The target is a DUF4183 domain-containing protein from Bacillaceae, possibly just one domain of it: MAIIKPFLDAQRFAATIGDGTPDGDDLDFVFADTTPDAGLTAFPTVFASYNLYVNGVLQLDAESTFDGTTLTIIDGNLQNAGVPITIEFLVN

The starting binder is an antibody Fv: VH: EVQLQQSGAELVRPGASVKLSCKASGYTFILSSFHWVKQTPVHGLEWIGAIKVSSGNTVYNQKFKGKATLTADISSTTAYMELRSLTSEDSAVYFCISRDYPTGIHYWGQGTTLTVSS VL: DIVMTQSPSSLAVSAGEKVTLSCKSSQSLLSTIKGRNFLAWYQQKPGLSPTLLIYWASTRDSGVPDRFTGSGSGTDFTLTITSVQAEDLAVYYCKQNYYRYTFGGGTKLEIK

Structure prediction before any mutation:
């Protein structure tokens, strides 16, 4: 029986709206668009969940998608370029 | 079914303000965004700006900054555009466009004709 | 601002003829991440709201007849109507939605 690690690690990635790639009304972010926590070299491929903060406000689940490589902010092009974002993955 | 019902035709004097409405039904209003477009024979279709309902955040075409103000009322599921300091150049048909989030489909209202004359 | 330029501004053709409408953008509309062109074509019949014909440059919206074909990529886009019918009397607009919205000036199609 495998022992499952009980601690969640938080991996954070910062950017601004202006760092994203336009995708119609939406806005796309890949790892290269972000400034990560020290030591991180990619978005995690396995994680429990993620949180998206836009201007410090936690977004509803329906306001973003993540396909394993690209985080898409729904209607992200309707935000001003200097607005900060933080992507936080909760990793087991 | 998604429907956008825009307010009726307006006849106003120069210098006044007008508030146009766009009533939405048939989808989740809080998750939607609304765009407004002006149509004239001379300039065709011009994008005015947009509002994201959930945040109230607005973005404007530079040409319409100071002219148009976009708002949304969640309780009435209605988007609004106020046009101020009206001149004859503001006479146009104005469309609202909403994006239904789950499908990504854009829906157009029927248009509102604004006539500015003395 | 992304400038959209349509040509011709108007044309008149006989029913059954093929027409080609041009739309050019001041910058590429191709998303490097999604591999899609954020260019749409709209048809506006007299007295009506615009209706979507083509999105992503070449994908027909549901219910749009096969005679409407969108093509092109990057900055140069074309709407082709292979056998014009009387009901196709309209103004045709291209629209970019790569970043915000910008419309072309429109092409008025008349049927002789």
């Amino acid at each position: 029986m495998a022992i499952i690690k009980p601690f969640l690690d938080a991996q954070r990635f910062a950017a601004t709206i202006g760092d994203g790639t336009p995708d119609g009304d939406d806005l796309d972010f890949v790892f290269a668009d972000t400034t990560p926590d020290a030591g991180l070299t990619a978005f995690p491929t396995v994680f429990a969940s993620y949180n998206l903060y836009v201007n410090g406000v936690l977004q509803l689940d329906a306001e973003s998608t993540f396909d394993g490589t690209t985080l898409t902010i729904i209607d992200g092009n309707l935000q001003n370029a200097g607005v900060p974002i933080t992507i936080e993955f909760l990793v087991n | 079914e998604v429907q956008l019902q825009q307010s009726g035709a307006e006849l106003v004097r120069p210098g006044a303000s007008v508030k146009l409405s766009c009533k939405a039904s048939g989808y989740t209003f809080i998750l939607s965004s609304f765009h407004w477009v002006k149509q004239t024979p001379v300039h065709g279709l011009e994008w005015i700006g947009a509002i994201k309902v959930s945040s109230g955040n607005t973005v404007y075409n530079q040409k319409f900054k100071g002219k148009a103000t976009l708002t949304a009322d969640i309780s009435s599921t209605t988007a609004y555009m106020e046009l101020r300091s009206l001149t004859s150049e503001d006479s146009a048909v104005y469309f609202c466009i909403s994006r239904d989030y789950p499908t990504g489909i854009h829906y157009w209202g029927q248009g509102t004709t604004l006539t500015v004359s003395s | 601002d992304i400038v959209m330029t349509q040509s011709p501004s108007s044309l008149a053709v006989s029913a059954g003829e093929k027409v080609t409408l041009s739309c050019k953008s001041s910058q590429s509309l191709l998303s490097t991440i999604k591999g899609r062109n954020f260019l749409a074509w709209y048809q506006q019949k007299p007295g009506l709201s615009p209706t979507l014909l083509i999105y992503w440059a070449s994908t027909r919206d549901s219910g749009v007849p096969d005679r409407f074909t969108g093509s092109g990529s990057g900055t140069d886009f074309t709407l082709t109507i292979t056998s014009v019918q009387a009901e196709d009397l309209a103004v045709y607009y291209c629209k970019q939605n790569y970043y915000r919205y910008t419309f072309g000036g429109g092409t008025k199609l008349e049927i002789k």

Numbering runs sequentially along each chain. Binder residues carry the label VH or VL, and unlabelled residues belong to the target.

The site is strongly acidic. VL CDR1 lies along T21 to D28, a stretch that includes D23, D25 and D26, and both CDR3 loops reach D25. VH meets A62, E63, D75 and the hydrophobic L78. All structures and binding changes here are computational predictions, and none has been observed in an experiment.

Problem: VH Y101, in CDR3, rests against A62 and I74 and hydrogen-bonds to the A62 backbone. Is predicted binding better after VH Y101N, or not?

Solution: Not better; about unchanged, so the starting design remains the parent, our best so far. The asparagine keeps I74 and bonds to D75, which may offset losing A62.

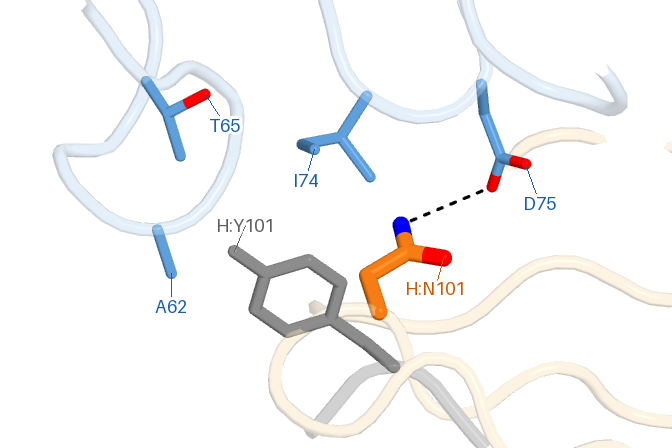
VH Y101N, with the old side chain gray, the new one orange, and target residues A62, T65, I74 and D75 blue. Each close-up shows one of several predicted models, with close polar atoms joined by dashes; a bond that most other predictions lack is treated as absent in the text.

Problem: In CDR3, VH R99 forms salt bridges with D25, D26 and D75, while VH Y101 touches A62 and I74. Should we consider VH R99E/Y101S a downgrade from the parent?

Solution: Yes, a predicted downgrade. The serine bonds to D75, but the glutamate puts negative charge beside D25 and D75. Repulsion is the likely cause, though the mutations are not separated.

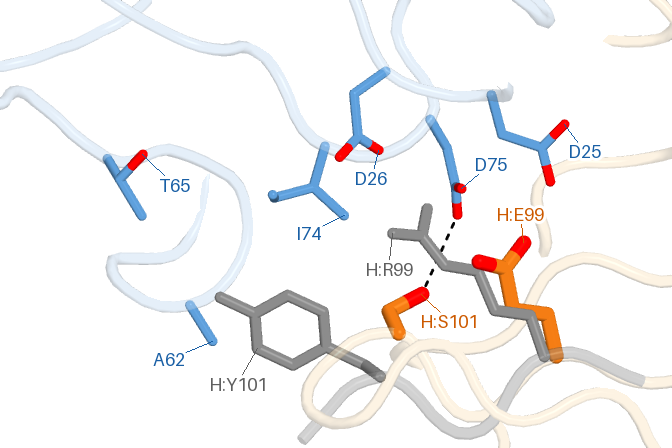
VH R99E/Y101S with D25, D26, A62, I74 and D75.

Problem: VL F38, in CDR1, lies against D23 and G24. True or false: VL F38L would cost the binder some binding.

Solution: False; it gains predicted binding, and this candidate becomes the parent. Leucine contacts P22 and D23. Nearby, VL I33 reaches V30 and VL K34 pairs with D28, although VH R99 loses D25. The smaller side chain may let the loop settle more closely.

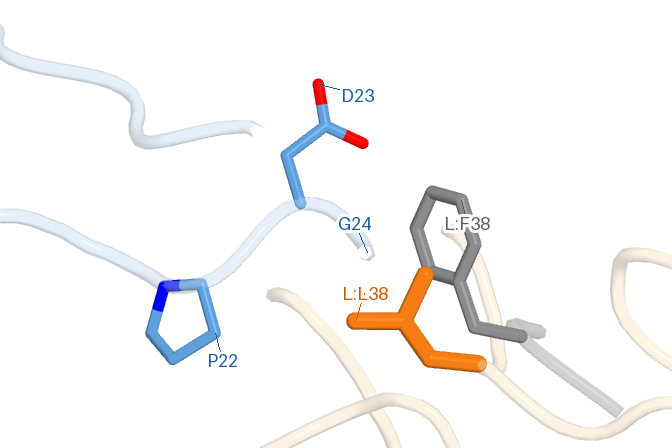
VL F38L with P22, D23 and G24.

Problem: In CDR1, VH L31 contacts A62 and E63, and VH S32 grazes D75. If the parent acquires VH L31I/S32E, which way would binding move?

Solution: Probably nowhere; the prediction stays flat. Isoleucine only brushes E63 and D75, and glutamate finds no lasting partner, suggesting that the leucine's packing contributes little.

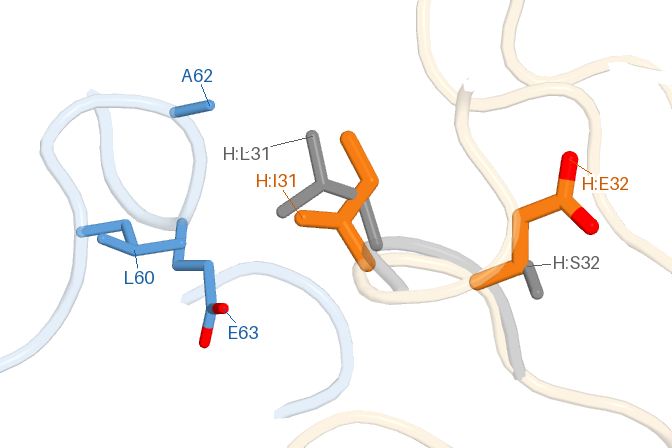
VH L31I/S32E with L60, A62 and E63.

Problem: VH S32 skims D75, and VL R36, in CDR1, forms a salt bridge with D23. Suppose VH S32A/VL R36N were present. Would the binder be poorer?

Solution: No, it is predicted to be about as good as before. Alanine still skims D75, while asparagine lets go of D23, so that bridge appears dispensable.

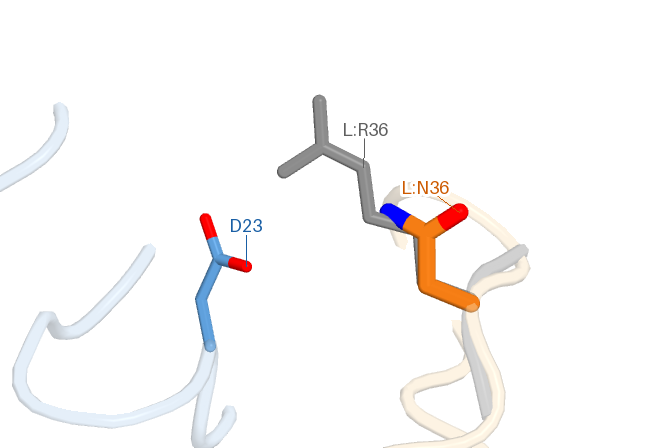
VL R36N with D23.

Problem: VL K34, in CDR1, pairs with D23 and D28 and hydrogen-bonds to T72. VL N97, in CDR3, sits against G24. Is predicted binding better after VL K34N/N97Y, or not?

Solution: Not. It's worse. VL N34 makes only a hydrogen bond to D23, and the tyrosine bonds to G24 backbone to backbone. Removing a positive charge between aspartates plausibly hurts, but the tyrosine's bulk may too.

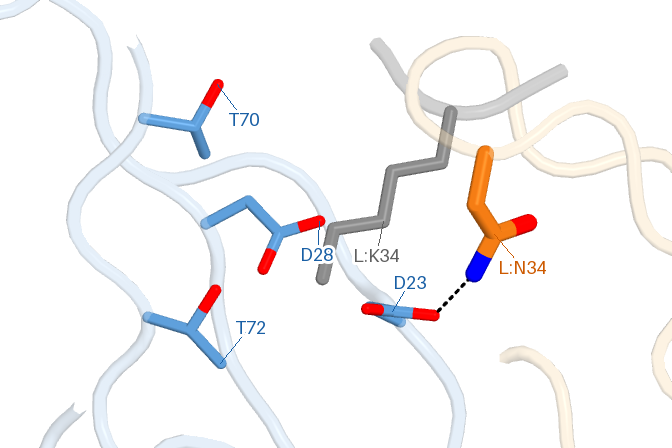
VL K34N with D23, D28, T70 and T72.

Problem: VL S31, in CDR1, hydrogen-bonds to the P22 backbone, and VL R100, in CDR3, brushes N77, Q79 and N80. We would like to know whether VL S31L/R100N is a downgrade.

Solution: Yes, a computed downgrade. Leucine leans on D23 but has no hydroxyl for the P22 bond, and asparagine makes no stable contact. VH also loses contacts with E63, L78 and Q79, so the pair may shift how the Fv sits.

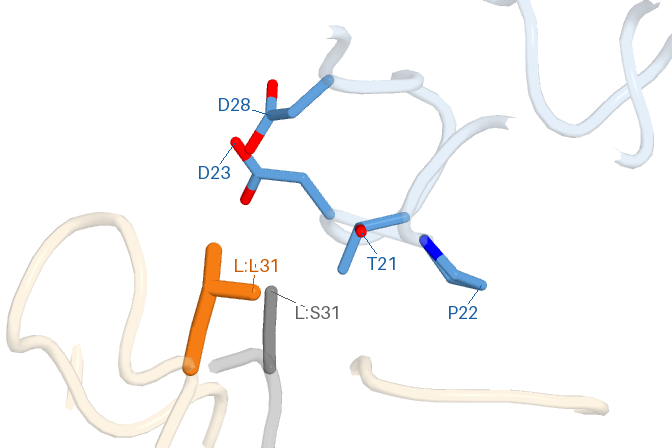
VL S31L with T21, P22, D23 and D28.

Problem: VL Y98, in CDR3, lies against P22, and its backbone bonds to N77. True or false: VL Y98F would cost some binding.

Solution: False; predicted binding is retained, and the parent stays. Phenylalanine keeps both contacts, so the hydroxyl seems unnecessary.

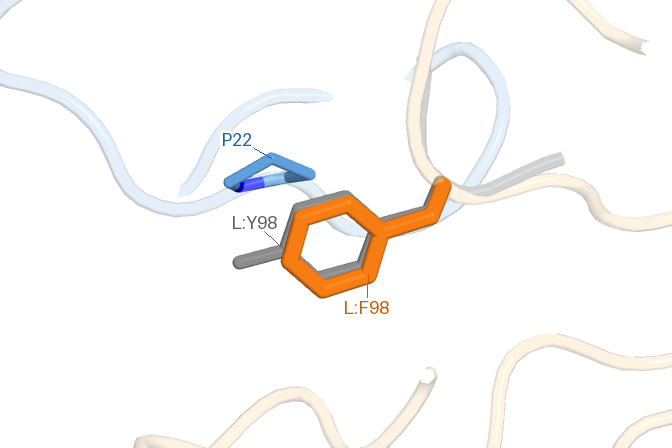
VL Y98F with P22.

Problem: VH K52, in CDR2, pairs with D75, while VL K34 holds D23, D28 and T72. If the parent acquires VH K52R/VL K34R, where would binding go?

Solution: Probably nowhere; modelled binding stays level. Both arginines preserve the charge and the partners. VH R52 adds a bridge to E63, perhaps balanced by neighbouring contacts lost at E63, L78 and Q79.

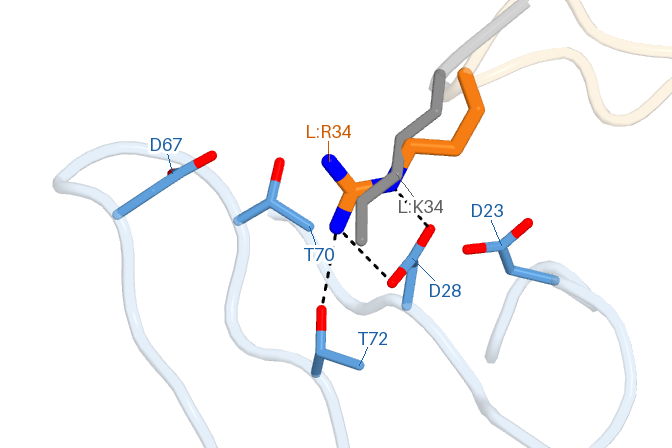
VL K34R with D23, D28, D67 and T72.

Problem: VL I33, in CDR1, covers T21, D28 and V30, and VL Y98 meets P22 and N77. Suppose VL I33L/Y98F were present. Would we have a poorer binder?

Solution: No, we expect one about as good. Both positions keep their partners, as seems reasonable for side chains so similar in size and character.

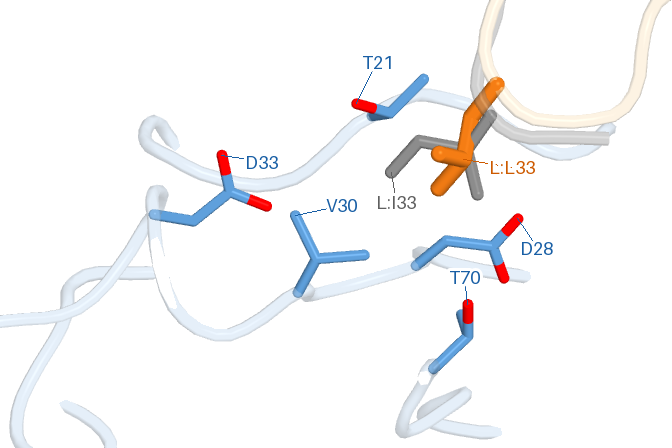
VL I33L with T21, D28 and V30.

Problem: VH R99 now bridges to D26 and D75, and VL L38 touches P22 and D23. Is predicted binding better after VH R99H/VL L38Q, or not?

Solution: Not better; essentially unchanged. Histidine contacts D25 and bonds to D75, while glutamine bonds to D23 and touches G24. New hydrogen bonds may compensate for the salt bridges, so a full positive charge seems optional in this pairing.

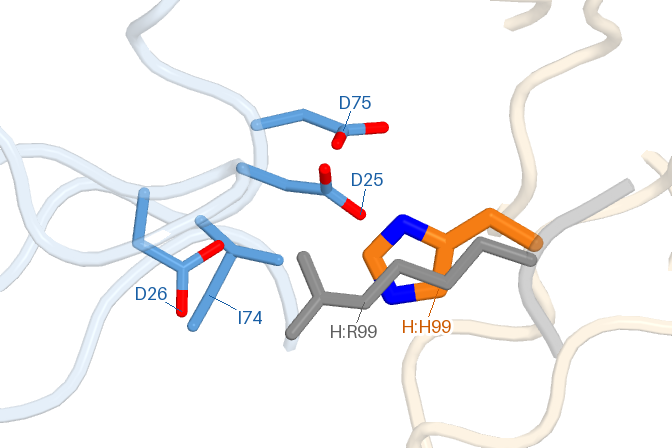
VH R99H with D25, D26, I74 and D75.

Problem: Return to VL I33, against T21, D28 and V30. Should VL I33L alone be considered a downgrade?

Solution: No, the prediction is essentially a lateral move. Leucine covers the same residues, and although a few contacts elsewhere drop away, this patch seems indifferent to where the side chain branches.

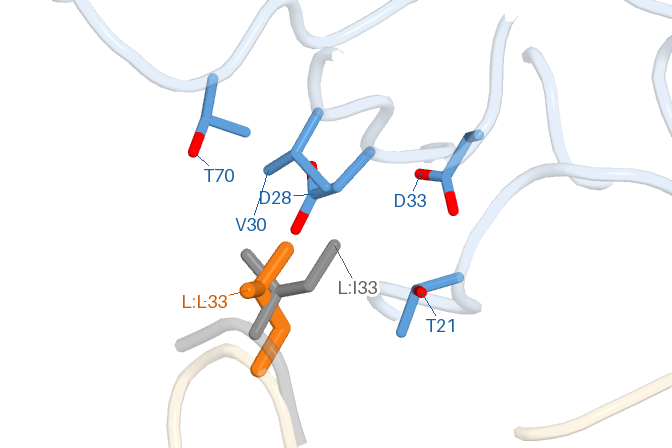
VL I33L with T21, D28, V30, D33 and T70.

Problem: Again VL I33 covers T21, D28 and V30, and VL Y98 meets P22 and N77. True or false: VL I33Y/Y98E would cost some binding.

Solution: True, predicted binding is lost. VL Y33 keeps T21 and V30 but misses D28. The glutamate retains the backbone bond to N77 but leaves P22, and VL S31 loses its P22 bond too. Trading a ring for an acid near an acidic surface probably hurts, though either mutation could contribute.

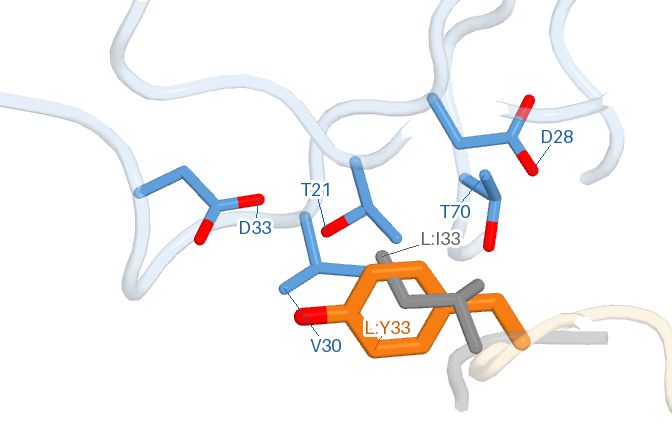
VL I33Y with T21, D28 and V30.

Problem: VL N97 touches G24, next to VL Y98 on P22 and N77. If the parent acquires VL N97Y/Y98D, which direction would binding move?

Solution: Downward, the model predicts. The G24 and N77 contacts survive, but P22 again loses both the ring and the bond from VL S31. That repeat casts suspicion on an acid at VL 98, without clearing VL N97Y, which also appears in an earlier losing candidate.

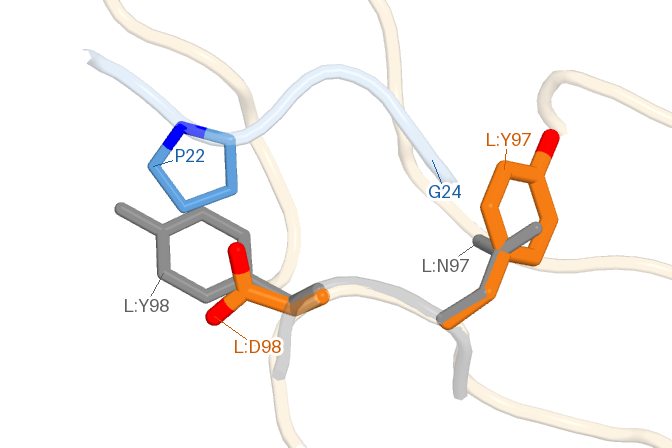
VL N97Y/Y98D with P22 and G24.

Problem: VH H106, in CDR3, hydrogen-bonds to D25, and VL K34 engages D23, D28 and T72. Suppose VH H106Y/VL K34R were present. Would the binder be poorer?

Solution: No, it is predicted to be better, and it becomes the parent. Tyrosine keeps the D25 bond, while arginine holds D28 and T72 and exchanges D23 for D67. Since VL K34R brings no gain alongside VH K52R, the tyrosine or the combination may matter, but neither mutation is tested alone.

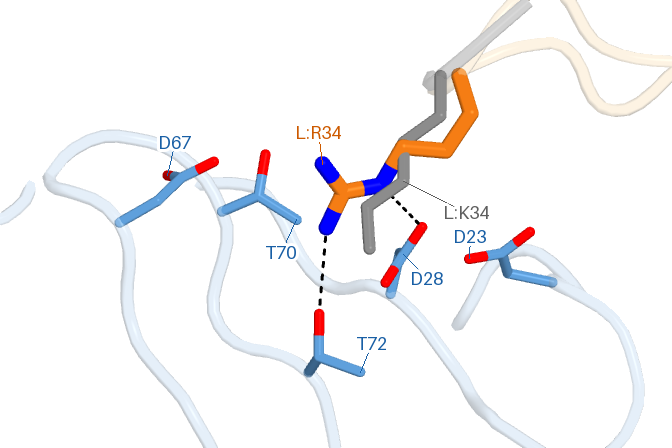
VL K34R with D23, D28, D67, T70 and T72.

Problem: VH V59, in CDR2, rests on L78, and VL R36 pairs with D23. Is predicted binding better after VH V59K/VL R36S, or not?

Solution: Not. It's worse. Lysine still touches L78, but VH H35 no longer does, and serine gives up D23. Losing that bridge is tolerated in the VL R36N candidate, so a charge beside hydrophobic L78 is the likelier cause.

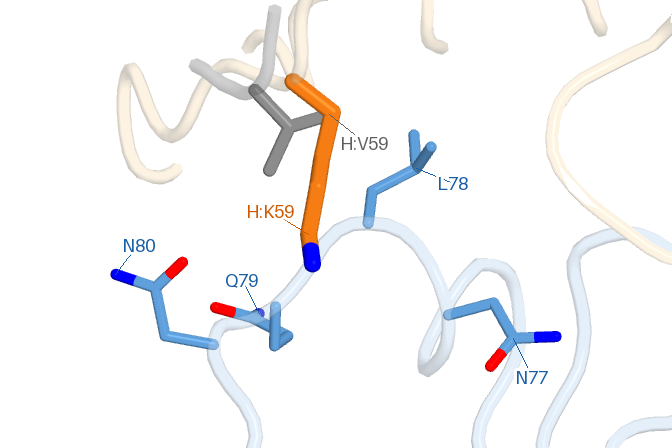
VH V59K with N77, L78, Q79 and N80.

Problem: VH I105, in CDR3, has no lasting target contact, and VL N97 lies on G24. Is VH I105T/VL N97T a downgrade from the parent?

Solution: No, it is computed to be a sideways step. VH T105 stays off the target, and VL T97 lightly brushes G24, D25 and N77. A small polar residue apparently suffices there.

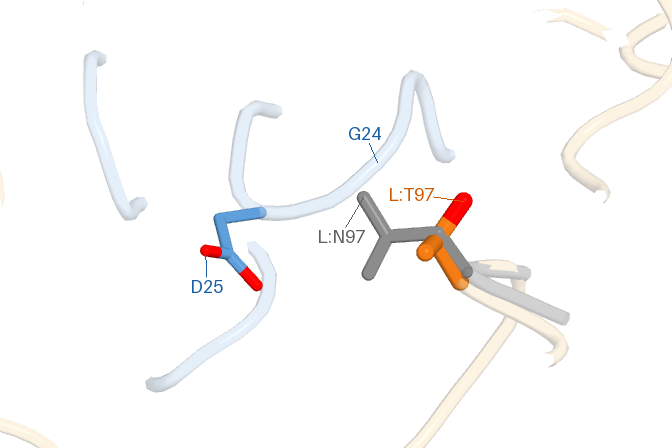
VL N97T with G24 and D25.

Problem: VH K52 now bonds to Q59 and pairs with E63, while VL Y101, in CDR3, touches and hydrogen-bonds to D25. True or false: VH K52L/VL Y101W would cost some binding.

Solution: False; predicted binding rises, and this candidate becomes the parent. Leucine nestles against D75, L78 and Q79, while tryptophan keeps both interactions with D25. Covering L78 may be worth more than a salt bridge, and the larger ring may also help; the credit cannot be divided.

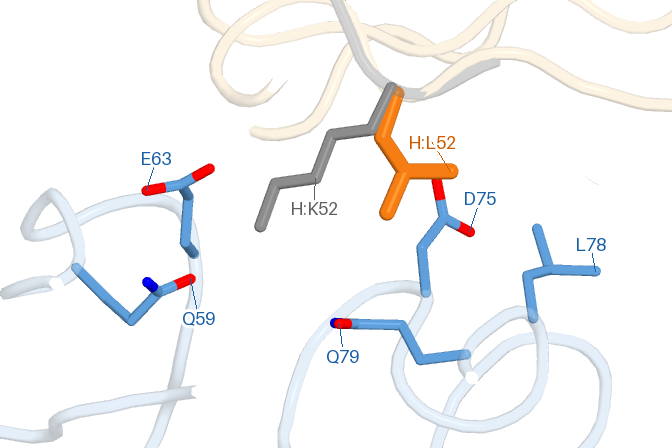
VH K52L with Q59, E63, D75, L78 and Q79.

That candidate is the best overall. It carries VH K52L/H106Y and VL K34R/F38L/Y101W, and is predicted to bind far better than the start, with a confidently modelled interface.

Its sequence is: VH: EVQLQQSGAELVRPGASVKLSCKASGYTFILSSFHWVKQTPVHGLEWIGAILVSSGNTVYNQKFKGKATLTADISSTTAYMELRSLTSEDSAVYFCISRDYPTGIYYWGQGTTLTVSS VL: DIVMTQSPSSLAVSAGEKVTLSCKSSQSLLSTIRGRNLLAWYQQKPGLSPTLLIYWASTRDSGVPDRFTGSGSGTDFTLTITSVQAEDLAVYYCKQNYYRWTFGGGTKLEIK

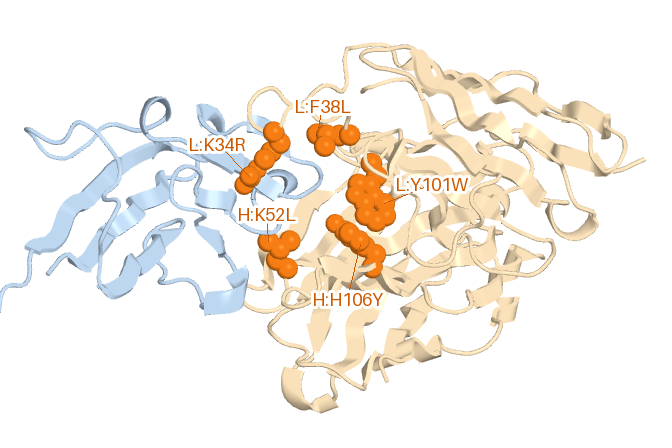
The final complex, with the target pale blue, the binder pale orange, and side chains that differ from the start as orange spheres.

What, then, does this target want? The predictions favor positive charges and hydrogen-bond donors facing its acids: VL R34 at D28 and D67, VH R99 at D26 and D75, and the aromatic donors VH Y106 and VL W101 at D25. Around L78 they favor the nonpolar VH L52 and VH V59. Along T21 to V30 they favor leucine at VL 38, isoleucine or leucine at VL 33, and an aromatic ring at VL 98. They also favor serine at VL 31, whose bond to the P22 backbone disappears in most losing candidates.

The warnings all come from paired mutations, so they are tentative. The predictions disfavor acids at VH 99 or VL 98, losing the charge at VL 34, a bulky residue at VL 31 or VL 97, and lysine at VH 59 beside L78.